Designing an antibody Fv against a YlxP-like protein

The target is the YlxP-like protein of Persephonella hydrogeniphila: MIIGSIIFDFHIPYSNSLKEKRMVVRSVKEKLKSKFNVSVSEVGNQDLWQSAQIAVVTVAPDQKQVEKVMQNVINFVEANFPELHINIYKELI

Starting design, numbered sequentially along each chain: VH: EVQLQQSGAELVKPGSSVKISCKTSGDTFTDYQMNWVKQSHGKSLEWIGNIYPRYGVTRYNQKFKGKATLTVDKSSSTAYIQLNSLTSEDSAVYYCARRGDDDDPFTVLYFAYWGQGTTLTVSS VL: DIVMTQSPASLSASVGDTVTITCRASEFISDFLTWYQQKQGGSPQLLVYAASNLADAVPSRFSGSGSGTQFSLKINRLQPEDFGTYYCQHFMNGLRAFGGGTKLEIK

Here is the predicted structure of the unmutated complex.
Amino acid sequence: MIIGSIIFDFHIPYSNSLKEKRMVVRSVKEKLKSKFNVSVSEVGNQDLWQSAQIAVVTVAPDQKQVEKVMQNVINFVEANFPELHINIYKELI
Amino acid sequence: EVQLQQSGAELVKPGSSVKISCKTSGDTFTDYQMNWVKQSHGKSLEWIGNIYPRYGVTRYNQKFKGKATLTVDKSSSTAYIQLNSLTSEDSAVYYCARRGDDDDPFTVLYFAYWGQGTTLTVSS
Amino acid sequence: DIVMTQSPASLSASVGDTVTITCRASEFISDFLTWYQQKQGGSPQLLVYAASNLADAVPSRFSGSGSGTQFSLKINRLQPEDFGTYYCQHFMNGLRAFGGGTKLEIK
Repeated sequence: MIIGSIIFDFHIPYSNSLKEKRMVVRSVKEKLKSKFNVSVSEVGNQDLWQSAQIAVVTVAPDQKQVEKVMQNVINFVEANFPELHINIYKELI
Repeated sequence: EVQLQQSGAELVKPGSSVKISCKTSGDTFTDYQMNWVKQSHGKSLEWIGNIYPRYGVTRYNQKFKGKATLTVDKSSSTAYIQLNSLTSEDSAVYYCARRGDDDDPFTVLYFAYWGQGTTLTVSS
Repeated sequence: DIVMTQSPASLSASVGDTVTITCRASEFISDFLTWYQQKQGGSPQLLVYAASNLADAVPSRFSGSGSGTQFSLKINRLQPEDFGTYYCQHFMNGLRAFGGGTKLEIK
């Protein structure tokens, strides 16, 4: 059993309010949960208008399967939210 | 449904600039990145970069930074590539291309829609 | 950057033959590989995505396989309409690169 963890650090340059930032965060979370077998939560920068830290976690029987899911999530986020500046931190547990 | 219509062939002098257009039919222009691809000598394909029309956000292949500038006009649903300081090495067919519309995670991997191509000839 | 190396660069074959085209990535790309077909005078057309999934309306005589760094496109019982140029393409982290192409010519 392997656990995969992704931390996305998002910068949202067009956001002008906490409400606008939270709409973006909600969209990311809902799309990821609907398309992948993952757990998703905002874990940092909750009070910032243009910044969000989102954790994505998945579990699979082996490392190859976990890494495939993690890379699919990354590709999906980059393609569907191309306006976001994104730093990505990955870990296997 | 989605059609990408490119501007016509261009014959230009070395050192000049050219701007090639790609007009999208339908109402999804702002929803998806528009990609540009160079095809040299009828064989080599090279990804140039893309632009997200909603916010004007661009990404470039490092090879084409300084050569290509990607822009959009949202009111006309048209994407543009401008090529500067033209040389004979820029002679090629240029395509606009776009991913598919659906939410399948795999649609991001490929271009479902391609323009017909625009032939650029740089000749003295 | 990830380099895609495609082989052979050209191939002559007869109608009815089975042919295989290969594509190698310089780094691990999982199964994030696409095959396109380009016929003379046309734009590239999607053939296979995610290494092994056939696009709509693509005949079952086409098959893609591979993962990681080694990939193949196989065409069984070659038909006249299959002649043209084939390209592999990777997508990773918002970046794309194409292989050099394989021109398939009628013998």

Every structure and effect here is computed, with outcomes judged from predicted interfaces rather than measured.

1. Problem: The binder's heavy-chain H:Gln33 rests on the target's Pro82, and its light-chain L:Phe32 on target Gln71 and Asn72. Do H:Gln33Glu and L:Phe32Ser leave binding intact? Solution: Yes, predicted binding is essentially untouched. The glutamate only grazes Ala79, while the serine hydrogen-bonds to Asn75, perhaps offsetting lost packing. The starting design remains the current lead, which changes only when a mutant beats it.

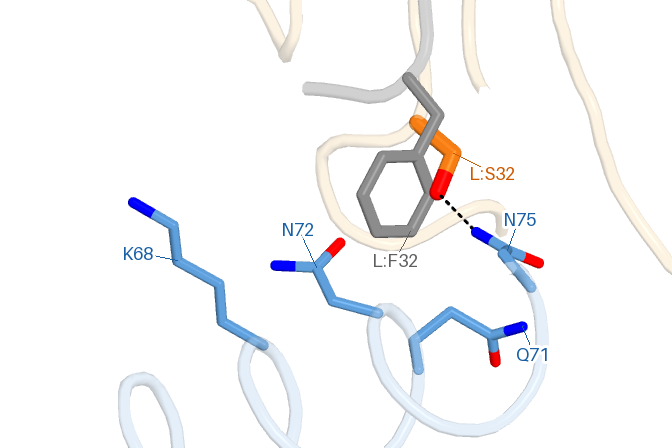
L:Phe32Ser near target Gln71, Asn72 and Asn75, with the old side chain gray, the new one orange and the target blue. Only one of the repeated predictions is pictured each time, with dashes for its possible hydrogen bonds; only those that persist from model to model count as bonds in the text.

2. Problem: H:Pro105, in CDR-H3, lies against target Phe36, and L:Asn93, in CDR-L3, hydrogen-bonds to Gln71 and Asn75. Would H:Pro105Ala and L:Asn93Gly tighten or loosen the grip? Solution: Loosen it greatly, the prediction says. No reliable pose emerges, so the new contacts are unknown. Both replacements add backbone freedom, which may unsettle the loops.

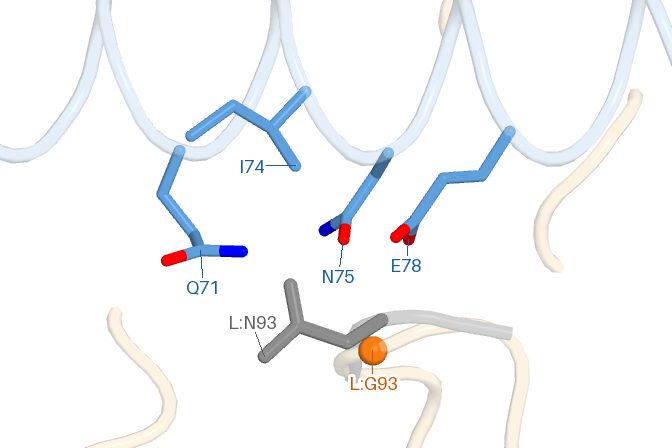
L:Asn93Gly near target Gln71, Asn75 and Glu78.

3. Problem: H:Met34 has no steady target contact, and the backbone of L:Gly94 hydrogen-bonds to target Glu78. If the binder carried H:Met34Ile and L:Gly94Arg, would binding get stronger? Solution: Yes, it is predicted to strengthen, and this mutant becomes the current lead. The isoleucine stays clear of the target, but the arginine packs against Glu78 and bonds to the backbones of Glu78, Phe81 and Leu84, although L:Asn93 loses its bonds. Arginine's long reach and multiple donors probably suit the carbonyls where the target's helix turns into a loop.

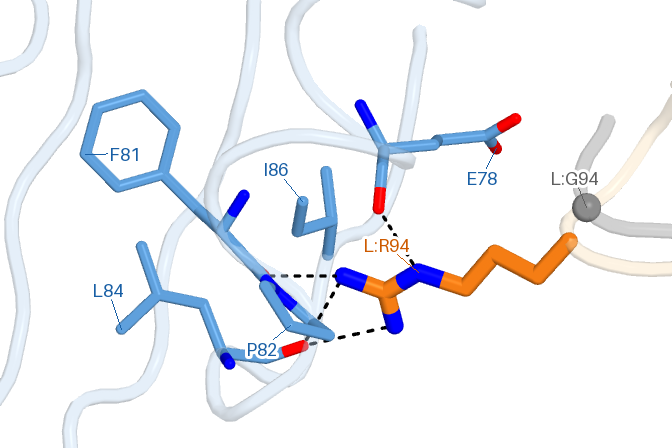
L:Gly94Arg near target Glu78, Phe81 and Leu84.

4. Problem: H:Pro105 now touches target Lys35 and Phe36, and L:Phe32 covers Gln71, Asn72 and Asn75. If H:Pro105Thr and L:Phe32Tyr were made, would binding suffer? Solution: Yes, modelled binding suffers. The threonine keeps only Phe36, and the tyrosine hydrogen-bonds to Asn72 but leaves Asn75. Lost packing or proline rigidity may outweigh the new bonds.

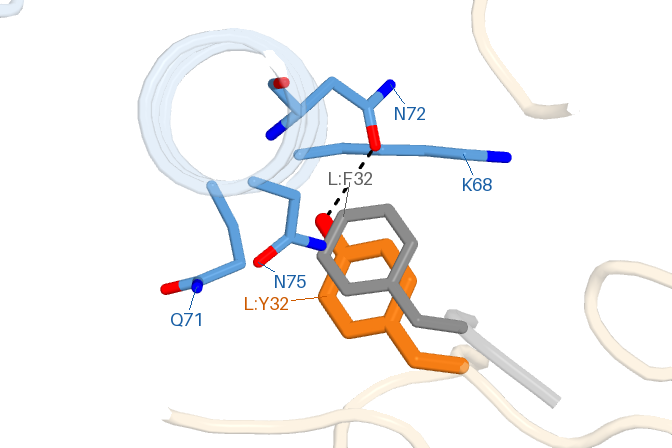
L:Phe32Tyr near target Gln71, Asn72 and Asn75.

5. Problem: H:Asp104 just brushes target Lys35, as L:Asn93 does Glu78. Are H:Asp104Arg and L:Asn93Val likely to make the binder stickier? Solution: No, it is expected to be less sticky. The arginine finds no stable partner, the valine skims Ile74, Asn75 and Glu78, and neighboring L:Arg94 loses its bond to Glu78. A positive charge near Lys35, or a branched residue reshaping CDR-L3, could be responsible.

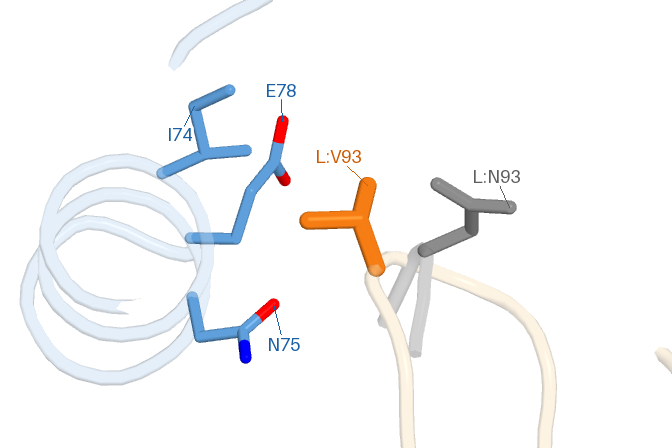
L:Asn93Val near target Ile74, Asn75 and Glu78.

6. Problem: L:Asp31, in CDR-L1, forms a salt bridge with target Lys68, and L:Phe91 sits against Asn75 and Ala79. Do L:Asp31Glu and L:Phe91Tyr leave binding intact? Solution: Yes, and they improve predicted binding, giving a new current lead. The glutamate keeps the salt bridge, while the tyrosine stays on Asn75 and hydrogen-bonds to Glu78. Both preserve the old chemistry with extra reach, and either could supply the gain.

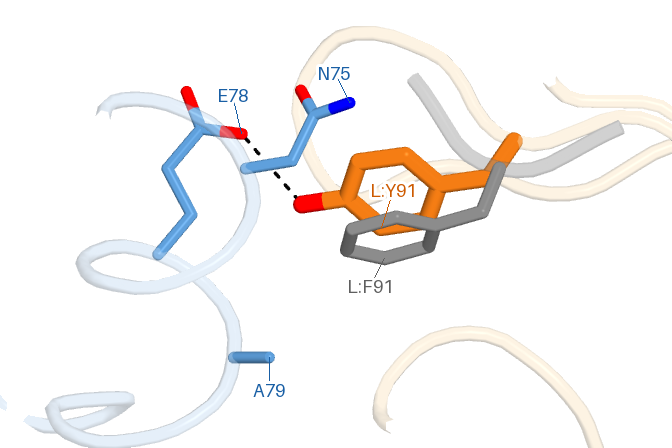
L:Phe91Tyr near target Asn75, Glu78 and Ala79.

7. Problem: H:Leu109, in CDR-H3, leans on target Asn75, while L:Arg94 touches Glu78 and Ile86 and bonds to the Phe81 and Leu84 backbones. Would H:Leu109Asn and L:Arg94Gly tighten or loosen the grip? Solution: Loosen it, by prediction. The asparagine only grazes Asn72 and Asn75, and the glycine offers just a backbone bond to Glu78. Losing arginine's hold on the target loop is the likelier cause.

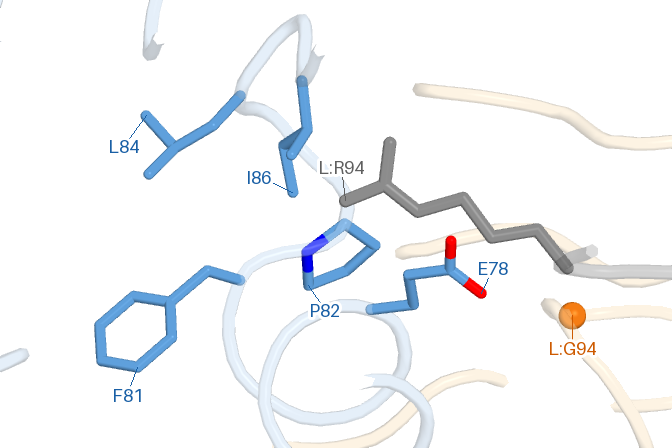
L:Arg94Gly near target Glu78, Phe81, Leu84 and Ile86.

8. Problem: H:Tyr52, in CDR-H2, lies on target Pro82 and Glu83, and L:Arg94 grips the same loop. If the binder carried H:Tyr52Trp and L:Arg94Leu, would binding get stronger? Solution: No, computed binding weakens instead. The pose shifts, with tryptophan keeping tyrosine's partners and leucine touching Ile74, Glu78 and Ile86. Leucine's side chain cannot donate hydrogen bonds, and its packing apparently does not compensate.

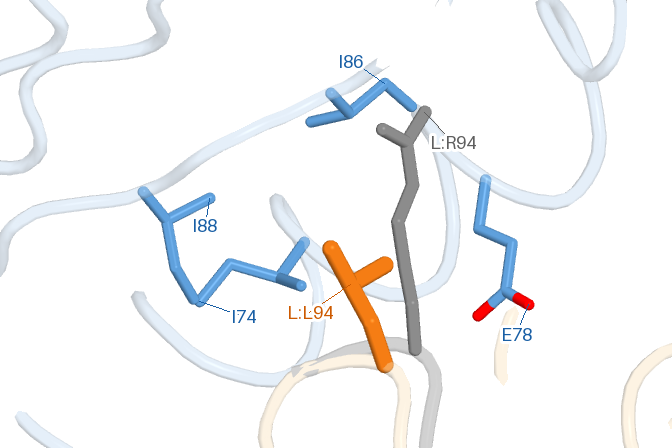
L:Arg94Leu near target Ile74, Glu78 and Ile86, with the old binder overlaid on the new pose.

9. Problem: H:Leu109 rests on target Asn75, and L:Arg96 makes no lasting target contact. If H:Leu109Asn and L:Arg96Trp were made, would binding suffer? Solution: No, predicted binding actually improves, and this mutant takes over as current lead. The asparagine now hydrogen-bonds to Asn72 and Asn75, pairing amide with amide, and the CDR-H3 backbone gains bonds to Lys35 and Asn72. The tryptophan stays off the target but may help position the loops, so the credit cannot be assigned.

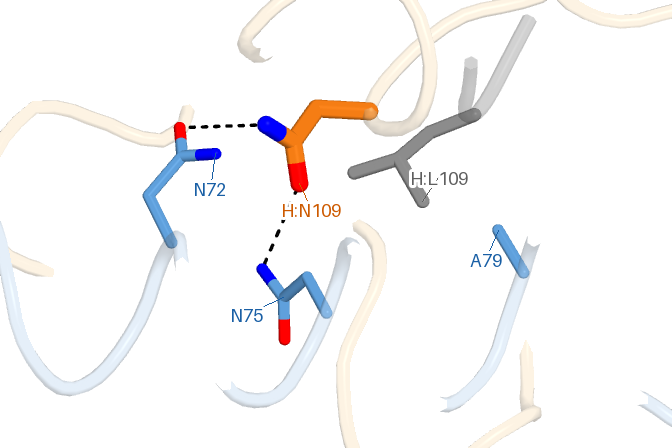
H:Leu109Asn near target Asn72, Asn75 and Ala79.

10. Problem: H:Gln33 meets target Pro82, and L:Glu31 pairs with Lys68. Are H:Gln33His and L:Glu31Tyr likely to make the binder stickier? Solution: No, it is predicted to be far less sticky. Both new residues still touch those partners, but the salt bridge disappears, as do the bonds from H:Arg59 to Pro82 and H:Pro105 to Asn72. Lys68 probably prefers an acidic partner, though histidine may share the blame.

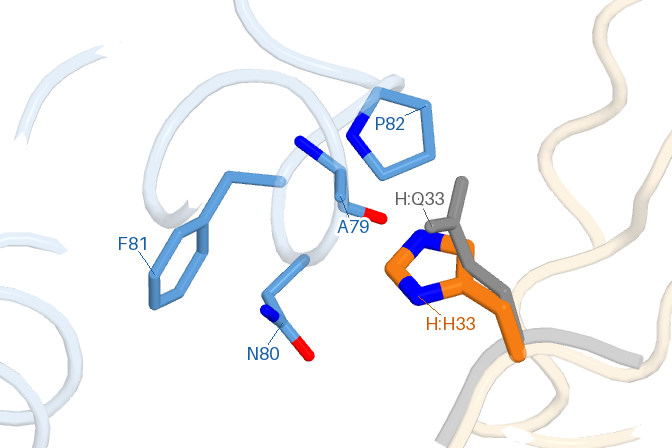
H:Gln33His near target Asn80 and Pro82, with the old binder overlaid on the new pose.

11. Problem: L:Ser30 skims target Lys68, while L:Tyr91 packs against Asn75 and bonds to Glu78. Do L:Ser30Leu and L:Tyr91Phe leave binding intact? Solution: Yes, modelled binding is essentially unchanged, so the current lead stands. The leucine settles on Glu67 and Gln71, and the phenylalanine keeps Asn75 without the Glu78 bond. Either the hydroxyl matters little, or leucine's packing makes up for it.

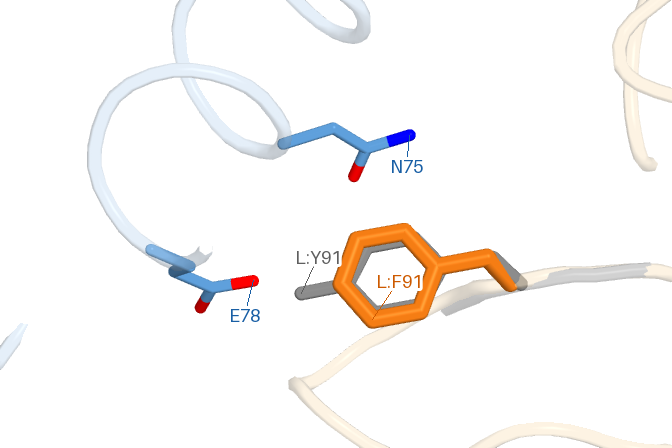
L:Tyr91Phe near target Asn75 and Glu78.

12. Problem: H:Val108 nestles against Asn75, Phe76 and Ala79 on the target helix, where L:Tyr91 holds Asn75 and Glu78. Would H:Val108Ile and L:Tyr91Ser tighten or loosen the grip? Solution: Loosen it sharply, in the prediction. The isoleucine loses Asn75, the serine hardly reaches it, and CDR-H3 drops its bonds to Lys35, Asn72 and Asn80. The missing ring may leave a gap, and the larger isoleucine may displace its loop.

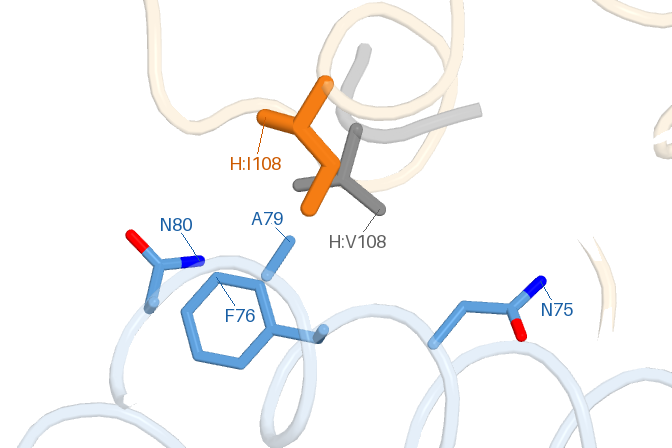
H:Val108Ile near target Asn75, Phe76 and Ala79.

13. Problem: L:Phe32 covers target Lys68, Gln71 and Asn72, while L:Arg94 touches Glu78 and Pro82 and bonds to Phe81 and Leu84. If the binder carried L:Phe32Tyr and L:Arg94Pro, would binding get stronger? Solution: No, it is predicted to weaken greatly. The tyrosine again bonds to Asn72 but leaves Lys68, and the proline makes no steady contact. Proline lacks even a backbone hydrogen-bond donor, making it the likelier culprit.

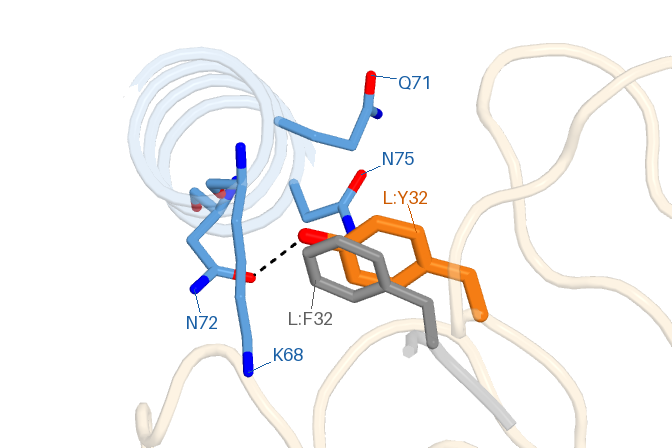
L:Phe32Tyr near target Lys68, Gln71 and Asn72.

14. Problem: H:Val108 contacts target Asn75, Phe76 and Ala79, and L:Arg94 holds the loop beyond them. If H:Val108Ile and L:Arg94Gln were made, would binding suffer? Solution: Yes, computed binding suffers badly. The isoleucine loses Phe76, and CDR-H3 again gives up its backbone bonds to Lys35 and Asn72, hinting at a poor fit. The glutamine merely rests on Glu78, probably too short to replace arginine.

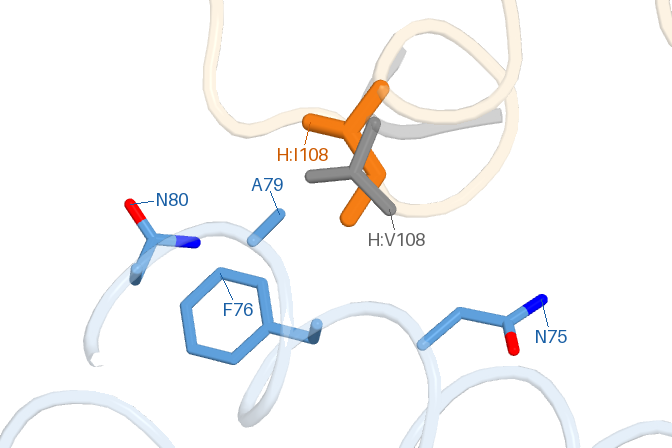
H:Val108Ile near target Asn75, Phe76 and Ala79.

15. Problem: H:Phe106 lies against target Asn72, and L:Tyr91 engages Asn75 and Glu78. Are H:Phe106Glu and L:Tyr91Ala likely to make the binder stickier? Solution: No, it is expected to be much less sticky. Neither new residue keeps a stable target contact. Removing two rings probably strips away much of the packing along the helix.

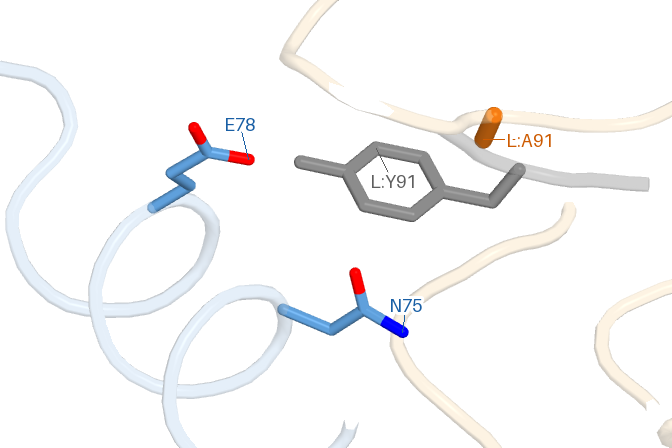
L:Tyr91Ala near target Asn75 and Glu78.

The best design is mutant 9, predicted to bind far better than the start, with a confidently modelled interface. It carries H:Met34Ile, H:Leu109Asn, L:Asp31Glu, L:Phe91Tyr, L:Gly94Arg and L:Arg96Trp.

Final sequence: VH: EVQLQQSGAELVKPGSSVKISCKTSGDTFTDYQINWVKQSHGKSLEWIGNIYPRYGVTRYNQKFKGKATLTVDKSSSTAYIQLNSLTSEDSAVYYCARRGDDDDPFTVNYFAYWGQGTTLTVSS VL: DIVMTQSPASLSASVGDTVTITCRASEFISEFLTWYQQKQGGSPQLLVYAASNLADAVPSRFSGSGSGTQFSLKINRLQPEDFGTYYCQHYMNRLWAFGGGTKLEIK

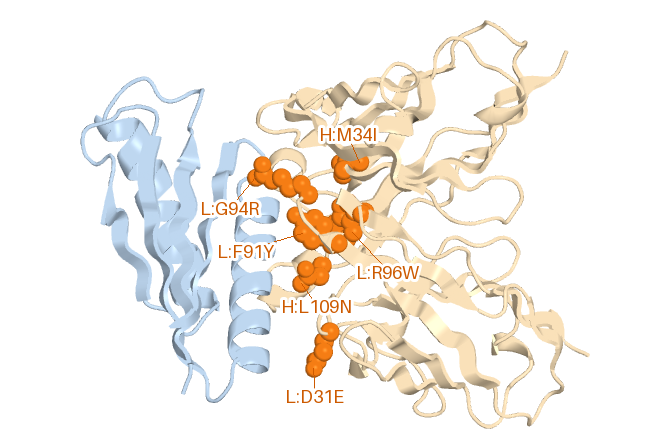
The final complex, with the target pale blue, the binder pale orange and the changed side chains as orange spheres.

Replacements always came in pairs, so individual preferences are inferences. The predictions favor a binder that covers the target helix from Lys68 to Asn80 and the loop after it. The clearest preference is for arginine at L:94, bonding to the Phe81 and Leu84 backbones. Along the helix, they favor an acid at L:31 for Lys68, aromatic rings at L:91 and H:106, compact valine at H:108, and asparagine at H:109 for Asn72 and Asn75, alongside tryptophan at L:96. Proline at H:105 covers target Lys35 and Phe36, while H:Tyr52 and H:Tyr55 lie on the loop at Glu83.

The predictions argue against replacing L:Arg94, shrinking L:91, enlarging H:108, removing the acid at L:31 or giving up H:Pro105. They also caution against trusting an added hydrogen bond alone, since both mutants with tyrosine at L:32 gain bonding there and still fall behind.